# A minibinder against the ribonuclease P protein of Porphyromonas

The surface covered by this binder lay on the protein component of ribonuclease P from Porphyromonas, where helices, strands and loops placed nonpolar side chains among positively charged arginines and lysines. The 94-residue binder met it mainly through its first and fourth helices.

Target sequence: MLRHTLGKEERIYLRSELQQLFASRGSFVCYPFRVIYHQLTRQEEHLKMMVSVPKRRLKRAVDRNRIKRLTREAFRLHKEELLDHLPAEHTLLIGYIYVGEGVKGHKSVTRGVTEALTKLSKLYDEGAQVD

Starting binder: DEEEEEYQEFFDSLADLFFSADSDRMRELFKLLMQAVESDDKRKAARVLRQLKEEAGGEFNLDFFYFDEDGEGFSDEEFEFLKAIVNFLASFAQ

Structure prediction before any mutation:
């Protein structure tokens, strides 16, 4: 049960965190997601995520829940790739907003999640180390 | 777990209504909500959201929000959250 419900480590749930994420200017596309991100001064957790699947993309709740589950699984399994690059004094918030046409499969979802993690890792490498 | 997601679930529900609005009444209510946010009118924003909930058949939950006891509607903190998500939705869709 705990391995499937480590929500605090994997989920953005505080109003202030969601507010700051949605007000953020940081975004890019890693199909099937539009990815938004926001950096905070270090909180308890190093990384937090949310996933949103708008009804206009997937009408059926079972399909939306499947995409959410696949996204969280991919994030949980691959988040270490980004964690190794984050400065200790920061927390990064990541939002995965589904923009896919129809129900994408495990491979497509995993690729989008991991490409986003890789892109964020490179931004920190370039930003933190270049100056 | 699910109680920790109330703000995200509110966002998801509002986004679903925003992008799937198919009546003149729903589109007008979103216009009024955006106007309330632009004018920092916490009382109007709360009133419009309650009307949106009624039009949507009571499908999204407003009970977790803090409202001001002075009759102003949303508390300052809740209103700033609402403003952020309304502005985000307006910029995302079109």
């Amino acid at each position: 049960m705990l391995r499937h419900t480590l929500g605090k480590e994997e989920r953005i749930y505080l109003r202030s965190e969601l507010q700051q994420l949605f007000a953020s200017r940081g975004s890019f596309v890693c199909y099937p997601f539009r990815v938004i991100y926001h950096q905070l001064t270090r909180q308890e957790e190093h990384l937090k995520m949310m996933v949103s699947v708008p009804k206009r993309r997937l009408k059926r709740a079972v399909d939306r829940n499947r995409i959410k589950r696949l996204t969280r699984e991919a994030f949980r399994l691959h988040k270490e790739e980004l964690l190794d690059h984050l400065p200790a004094e920061h927390t990064l918030l990541i939002g995965y907003i589904y923009v896919g046409e129809g129900v994408k499969g495990h491979k497509s979802v995993t690729r989008g999640v991991t490409e986003a993690l890789t892109k964020l890792s490179k931004l920190y490498d370039e930003g933190a180390q270049v100056d | 777990d699910e109680e920790e997601e109330e703000y995200q679930e509110f966002f998801d529900s509002l986004a679903d209504l925003f992008f799937s609005a198919d009546s003149d009444r729903m589109r007008e209510l979103f216009k009024l909500l955006m106007q309330a946010v632009e004018s920092d009118d916490k009382r109007k924003a709360a009133r419009v959201l309650r009307q949106l909930k009624e039009e949507a058949g009571g499908e999204f939950n407003l009970d977790f929000f803090y409202f001001d006891e002075d009759g102003e509607g949303f508390s300052d903190e809740e209103f700033e959250f609402l403003k952020a998500i309304v502005n985000f939705l307006a910029s995302f869709a079109q």

Every structure and binding outcome described here was computed, and none was measured in an experiment. Each design was made by editing the incumbent, the best binder up to that point.

## The two helices facing the target

The first design combined Q8L, S20E and E80L, and in simulations of the complex it was predicted to bind more favorably than the starting binder, becoming the incumbent. In the binder's first helix, Q8 had rested against target M50 and hydrogen-bonded to the backbone of target V51. Leucine gave up that bond but touched both L18 and M50 of the target, plausibly a better match for those nonpolar neighbors. The new E20 reached target R56 and formed a salt bridge with target K59, while position 80 still only grazed target Q19. Binder D12 and E78 lost their salt bridges. This design alone could not apportion credit among the edits.

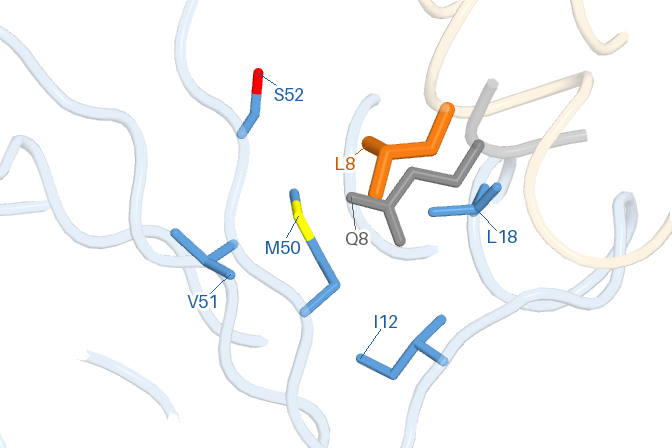
Q8L beside target L18, M50 and V51, with the old side chain in gray, the new one in orange and target residues in blue. The close-ups each come from a single predicted structure, whose polar contacts are dashed; some don't hold up in repeat predictions, and the text doesn't count them.

For F11Y, binding was expected to be stronger than the incumbent's, and the edit was kept. This first-helix phenylalanine had touched target F22 and S52, whereas tyrosine retained only F22. Its added hydroxyl made no new hydrogen bond to the target, and binder D16 lost one, so the contacts did not explain the gain.

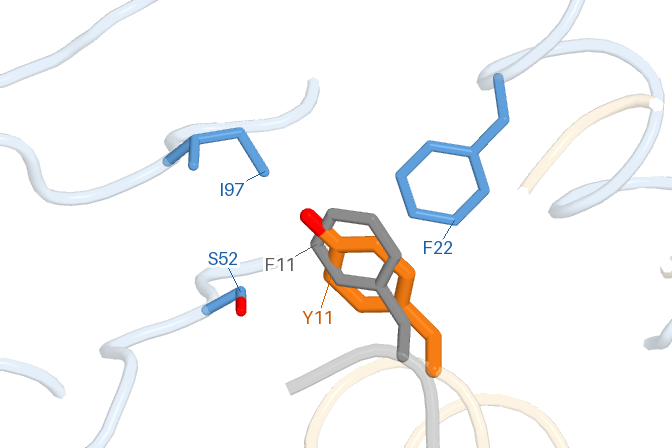
F11Y near target F22, S52 and I97.

With F92Y, in the fourth helix, binding was predicted to decrease, so the incumbent stood. Tyrosine kept the contact with target R34 and added target V99, while binder D16 lost touch with target P54. A hydroxyl may have been costly beside a nonpolar valine: an extra contact need not be a favorable one.

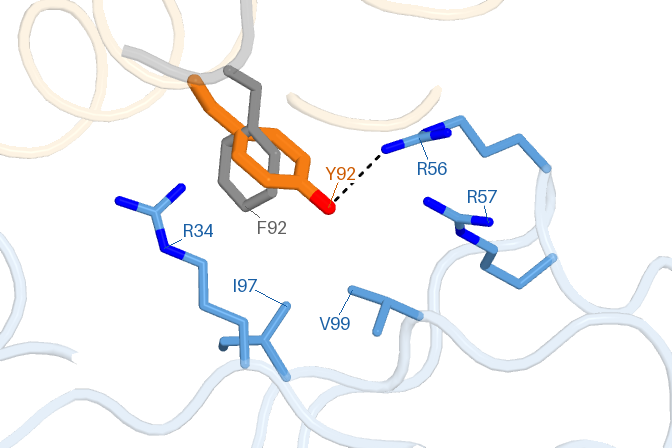
F92Y among target R34, I97 and V99.

Grafting L80M onto the incumbent left its modelled grip about unchanged, and leucine stayed. Both side chains only brushed target Q19 from the fourth helix, which probably gave this swap little to influence.

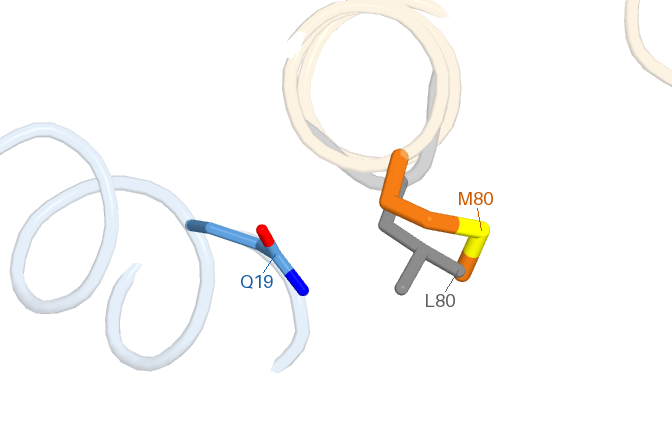
L80M beside target Q19.

The design carrying F19R, E20Y and F88Y was predicted to bind far worse and was set aside. It could not be placed reliably on the target, leaving only the old contacts as clues. Binder F19 and E20 had both leaned on target R56, E20 had paired with target K59, and binder F88 had nestled against target F22 and I36. Adding a positive charge, removing a salt bridge or pushing a hydroxyl into a nonpolar patch could each have hurt.

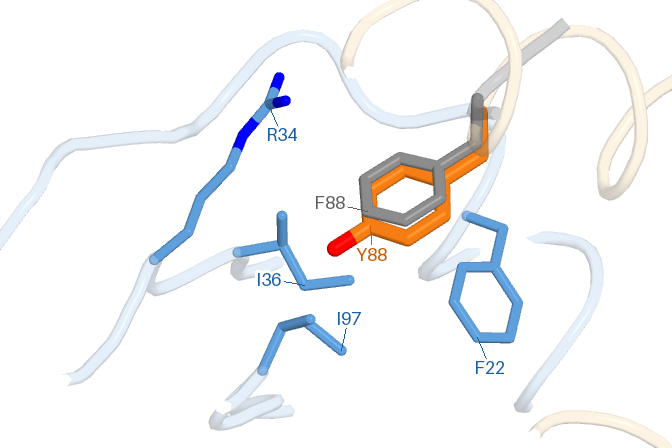
F88Y laid onto the earlier design's pose, near target F22, I36 and I97.

## The amino-terminal loop and the fourth helix

The design with E5W and F92M was computed to bind more favorably than the incumbent and replaced it. In the binder's opening loop, E5 had touched only target Y13, while tryptophan spread across target K8, R11 and Y13. A broad aromatic ring can lie well against long basic side chains. Methionine preserved position 92's contact with target R34, and the contributions of the two edits could not be separated.

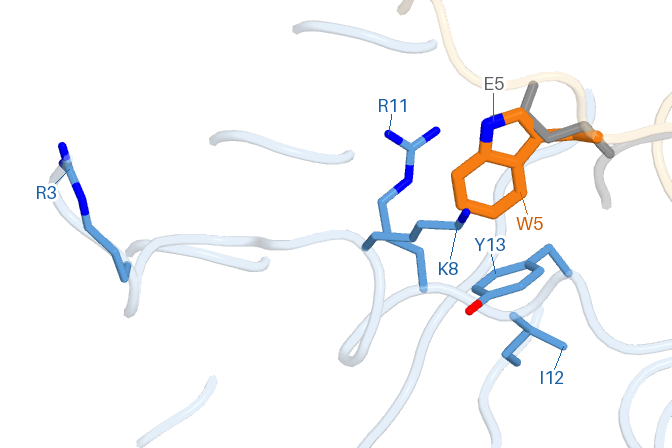
E5W near target K8, R11 and Y13.

For E77F, binding was expected to be much weaker, and the edit was dropped. The fourth-helix glutamate had lain against target R15, and phenylalanine extended to target S16 and Q19 as well. Some interactions appeared elsewhere, but binder F81 lost target R15, binder A84 lost target Q19, and binder W5 lost target K8. The ring may have disturbed its neighbors while removing a useful negative charge beside an arginine.

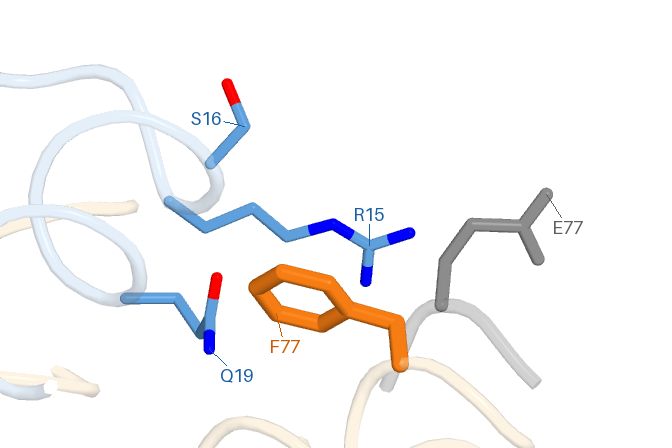
E77F alongside target R15, S16 and Q19.

Once A84M was introduced, predicted binding fell sharply, so alanine stayed. Its methyl group had sat against Q19 and A23 on a target helix. No dependable arrangement of the complex emerged with methionine, suggesting that the helices approached too closely to admit a long side chain.

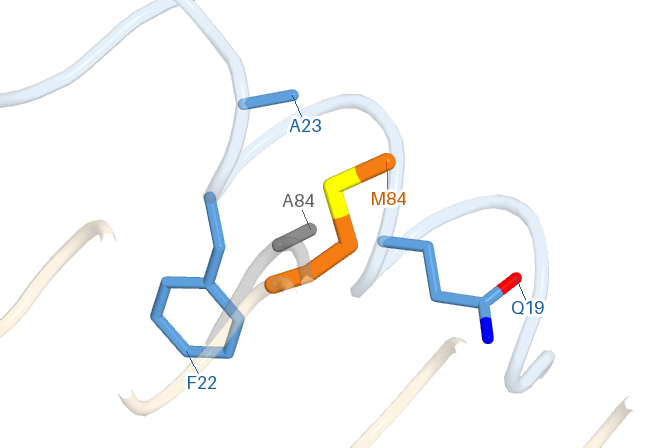
A84M facing target Q19, F22 and A23.

## Around target L18 and R15

Grafting L8Q onto the incumbent loosened its computed grip, and leucine was retained. Glutamine recovered its original contacts with target M50 and the V51 backbone but gave up target L18, and binder W5 slipped from target Y13. This reversal isolated one of the first design's edits, suggesting that nonpolar packing here was worth more than the hydrogen bond.

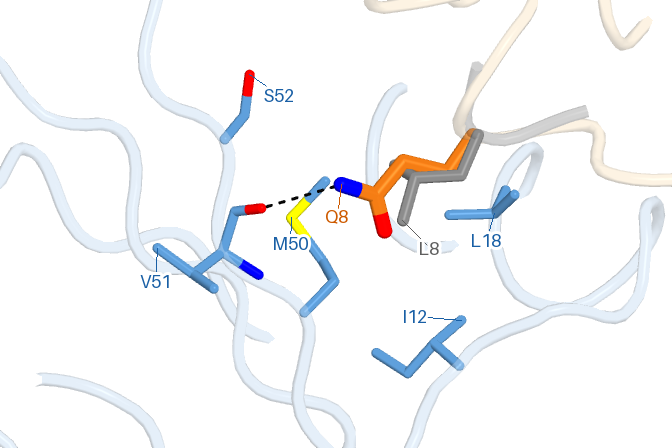
L8Q near target L18, M50 and V51.

The E78R design was predicted to bind far worse and was discarded. Binder E78 had only skimmed target R15 in the incumbent, although the two formed a salt bridge in some other designs. The variant had no trustworthy placement, but repulsion between two arginines was a reasonable explanation. Charge can matter even where direct contact is light.

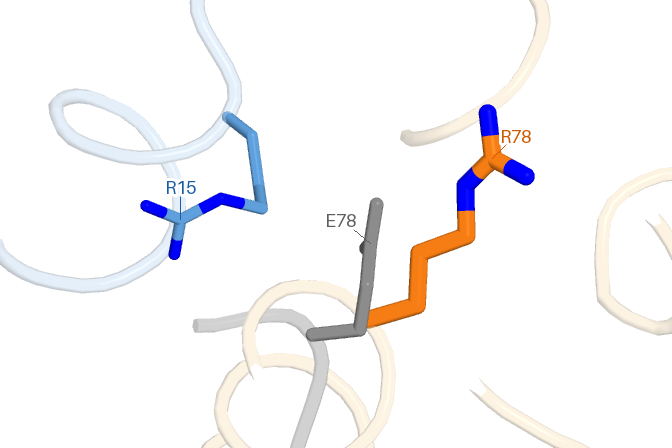
E78R beside target R15.

## The binder's loops and neighboring helices

In simulations, the Y66E design was predicted to bind more favorably than the incumbent and was carried forward. Neither residue at this loop position made a lasting contact with the target, so the contacts offered no explanation. Longer-range attraction to a basic target was one possibility.

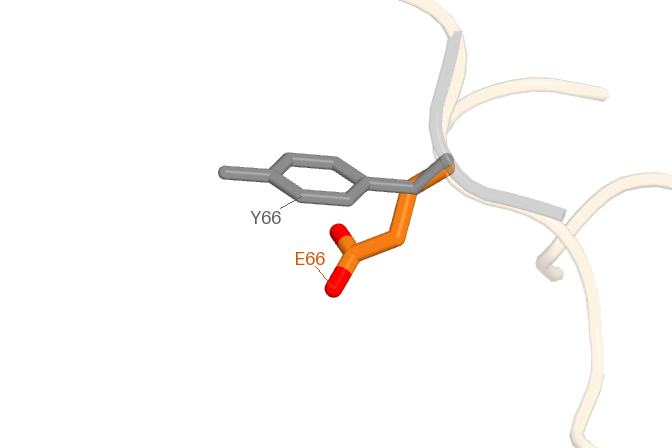
Y66E, with no target residue close enough to be drawn.

For W5G, E6P, A15S and R27K together, binding was expected to be stronger, and this design became the incumbent. Glycine surrendered the tryptophan's contacts with target R11 and Y13, and the other edited positions had no persistent contacts before or after. Elsewhere, binder E2 gained a salt bridge with target R11, binder E4 left target Y13 to pair with target R72, and binder L8 regained target M50. Flexible glycine beside a proline at the start of the first helix may have redirected the acidic loop, though no edit was tested alone.

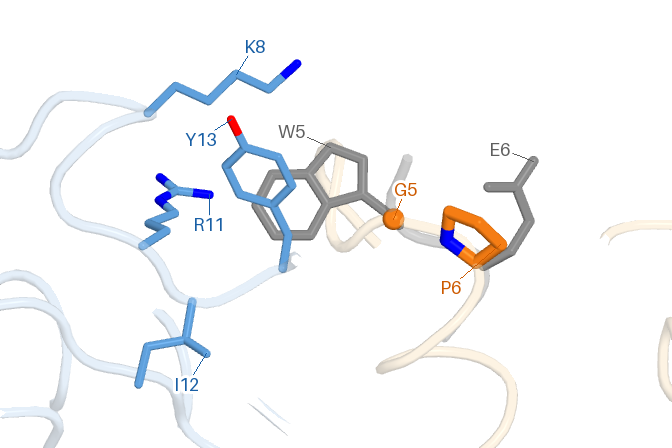
W5G and E6P near target K8, R11 and Y13.

With D12N and F65L, binding was expected to stay about level, and neither edit was adopted. Asparagine kept the first-helix aspartate's hydrogen bond to target S52, while loop position 65 still had no steady contact. The hydrogen bond may therefore have mattered more than the charge at position 12.

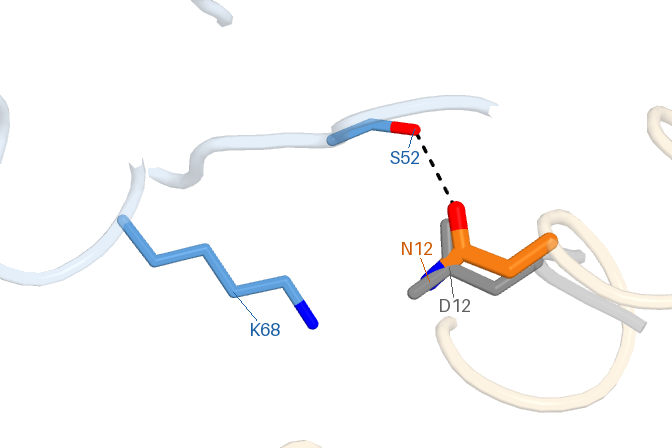
D12N beside target S52 and K68.

## Polar contacts and nonpolar patches

Grafting E2Q, D12V, D16E and F81M onto the incumbent greatly loosened its predicted grip, and the design was rejected. No reliable arrangement of the complex was found. Previously, binder E2 had paired with target R11, binder D12 and D16 had hydrogen-bonded to target S52 and the K55 backbone, and binder F81 had covered target R15, L18 and Q19. Every edit altered a contacting residue, so none could be singled out.

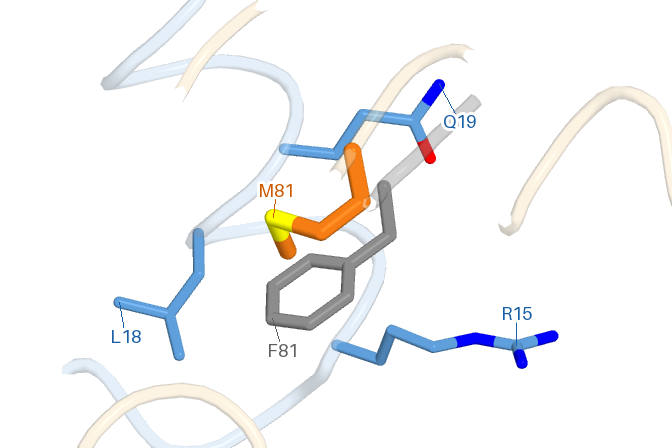
F81M near target R15, L18 and Q19.

The design with E4Y, L8V and D16N was expected to bind much worse, so the incumbent remained. Tyrosine replaced the salt bridge to target R72 with a hydrogen bond and leaned on target R11, which lost its pairing with binder E2. The shorter valine touched target Y13 and L18 but no longer M50. Asparagine preserved the contacts with target K55, making the lost salt bridges and altered packing the likelier causes.

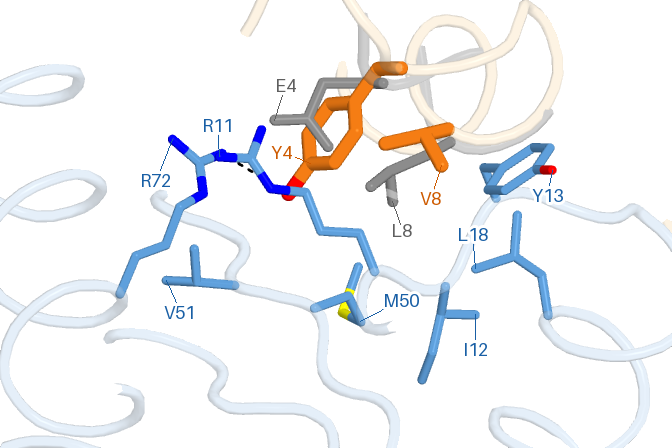
E4Y and L8V among target R11, Y13, L18, M50 and R72.

In simulations, the design combining E3N, D16E and F88Q was predicted to bind far less favorably and was not kept. Position 3 had no stable contact either way. The longer E16 traded a hydrogen bond to the backbone of target K55 for a salt bridge with that residue, while Q88 kept target F22 but lost target I36. Binder D1 also replaced E2 as the partner of target R11. Losing the backbone bond, the aromatic ring or both may have been responsible.

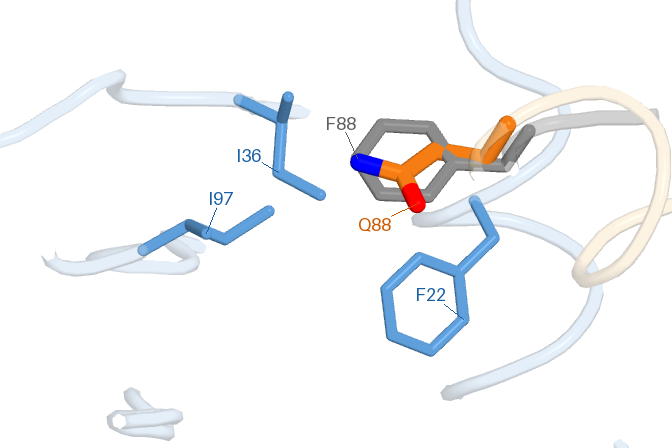
F88Q facing target F22, I36 and I97.

## The interface as a whole

The best design was the one that introduced W5G, E6P, A15S and R27K, inheriting Q8L, F11Y, S20E, Y66E, E80L and F92M. It was predicted to bind far better than the starting binder, with a confidently modelled interface.

Final binder: DEEEGPYLEFYDSLSDLFFEADSDRMKELFKLLMQAVESDDKRKAARVLRQLKEEAGGEFNLDFFEFDEDGEGFSDEEFLFLKAIVNFLASMAQ

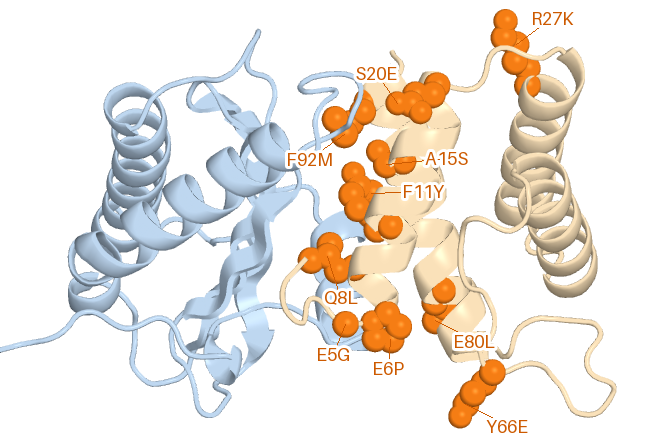
The final complex, with the target in pale blue, the binder in pale orange and side chains that differ from the start as orange spheres.

The predictions favored a nonpolar center bordered by acidic and hydrogen-bonding residues. On the first helix, that meant leucine at 8 against target L18 and M50, tyrosine at 11 against target F22, and short polar side chains at 12 and 16 for target S52 and the K55 backbone. Binder Y7 and F19 lay against target R15 and R56, respectively. On the fourth helix, the favored designs kept a small alanine at 84 and nonpolar residues at 81, 85, 88 and 92, although 85 was never varied and the phenylalanines at 81 and 88 were edited only in combinations.

Around that center, the predictions favored glutamates at 77 and 78 beside target R15 and, less certainly, at 2 and 4 for target R11 and R72. They argued against bulk at 84, an aromatic ring at 77, a positive charge at 78, glutamine at 8 and tyrosine at 92, and they suggested caution with polar replacements at 88.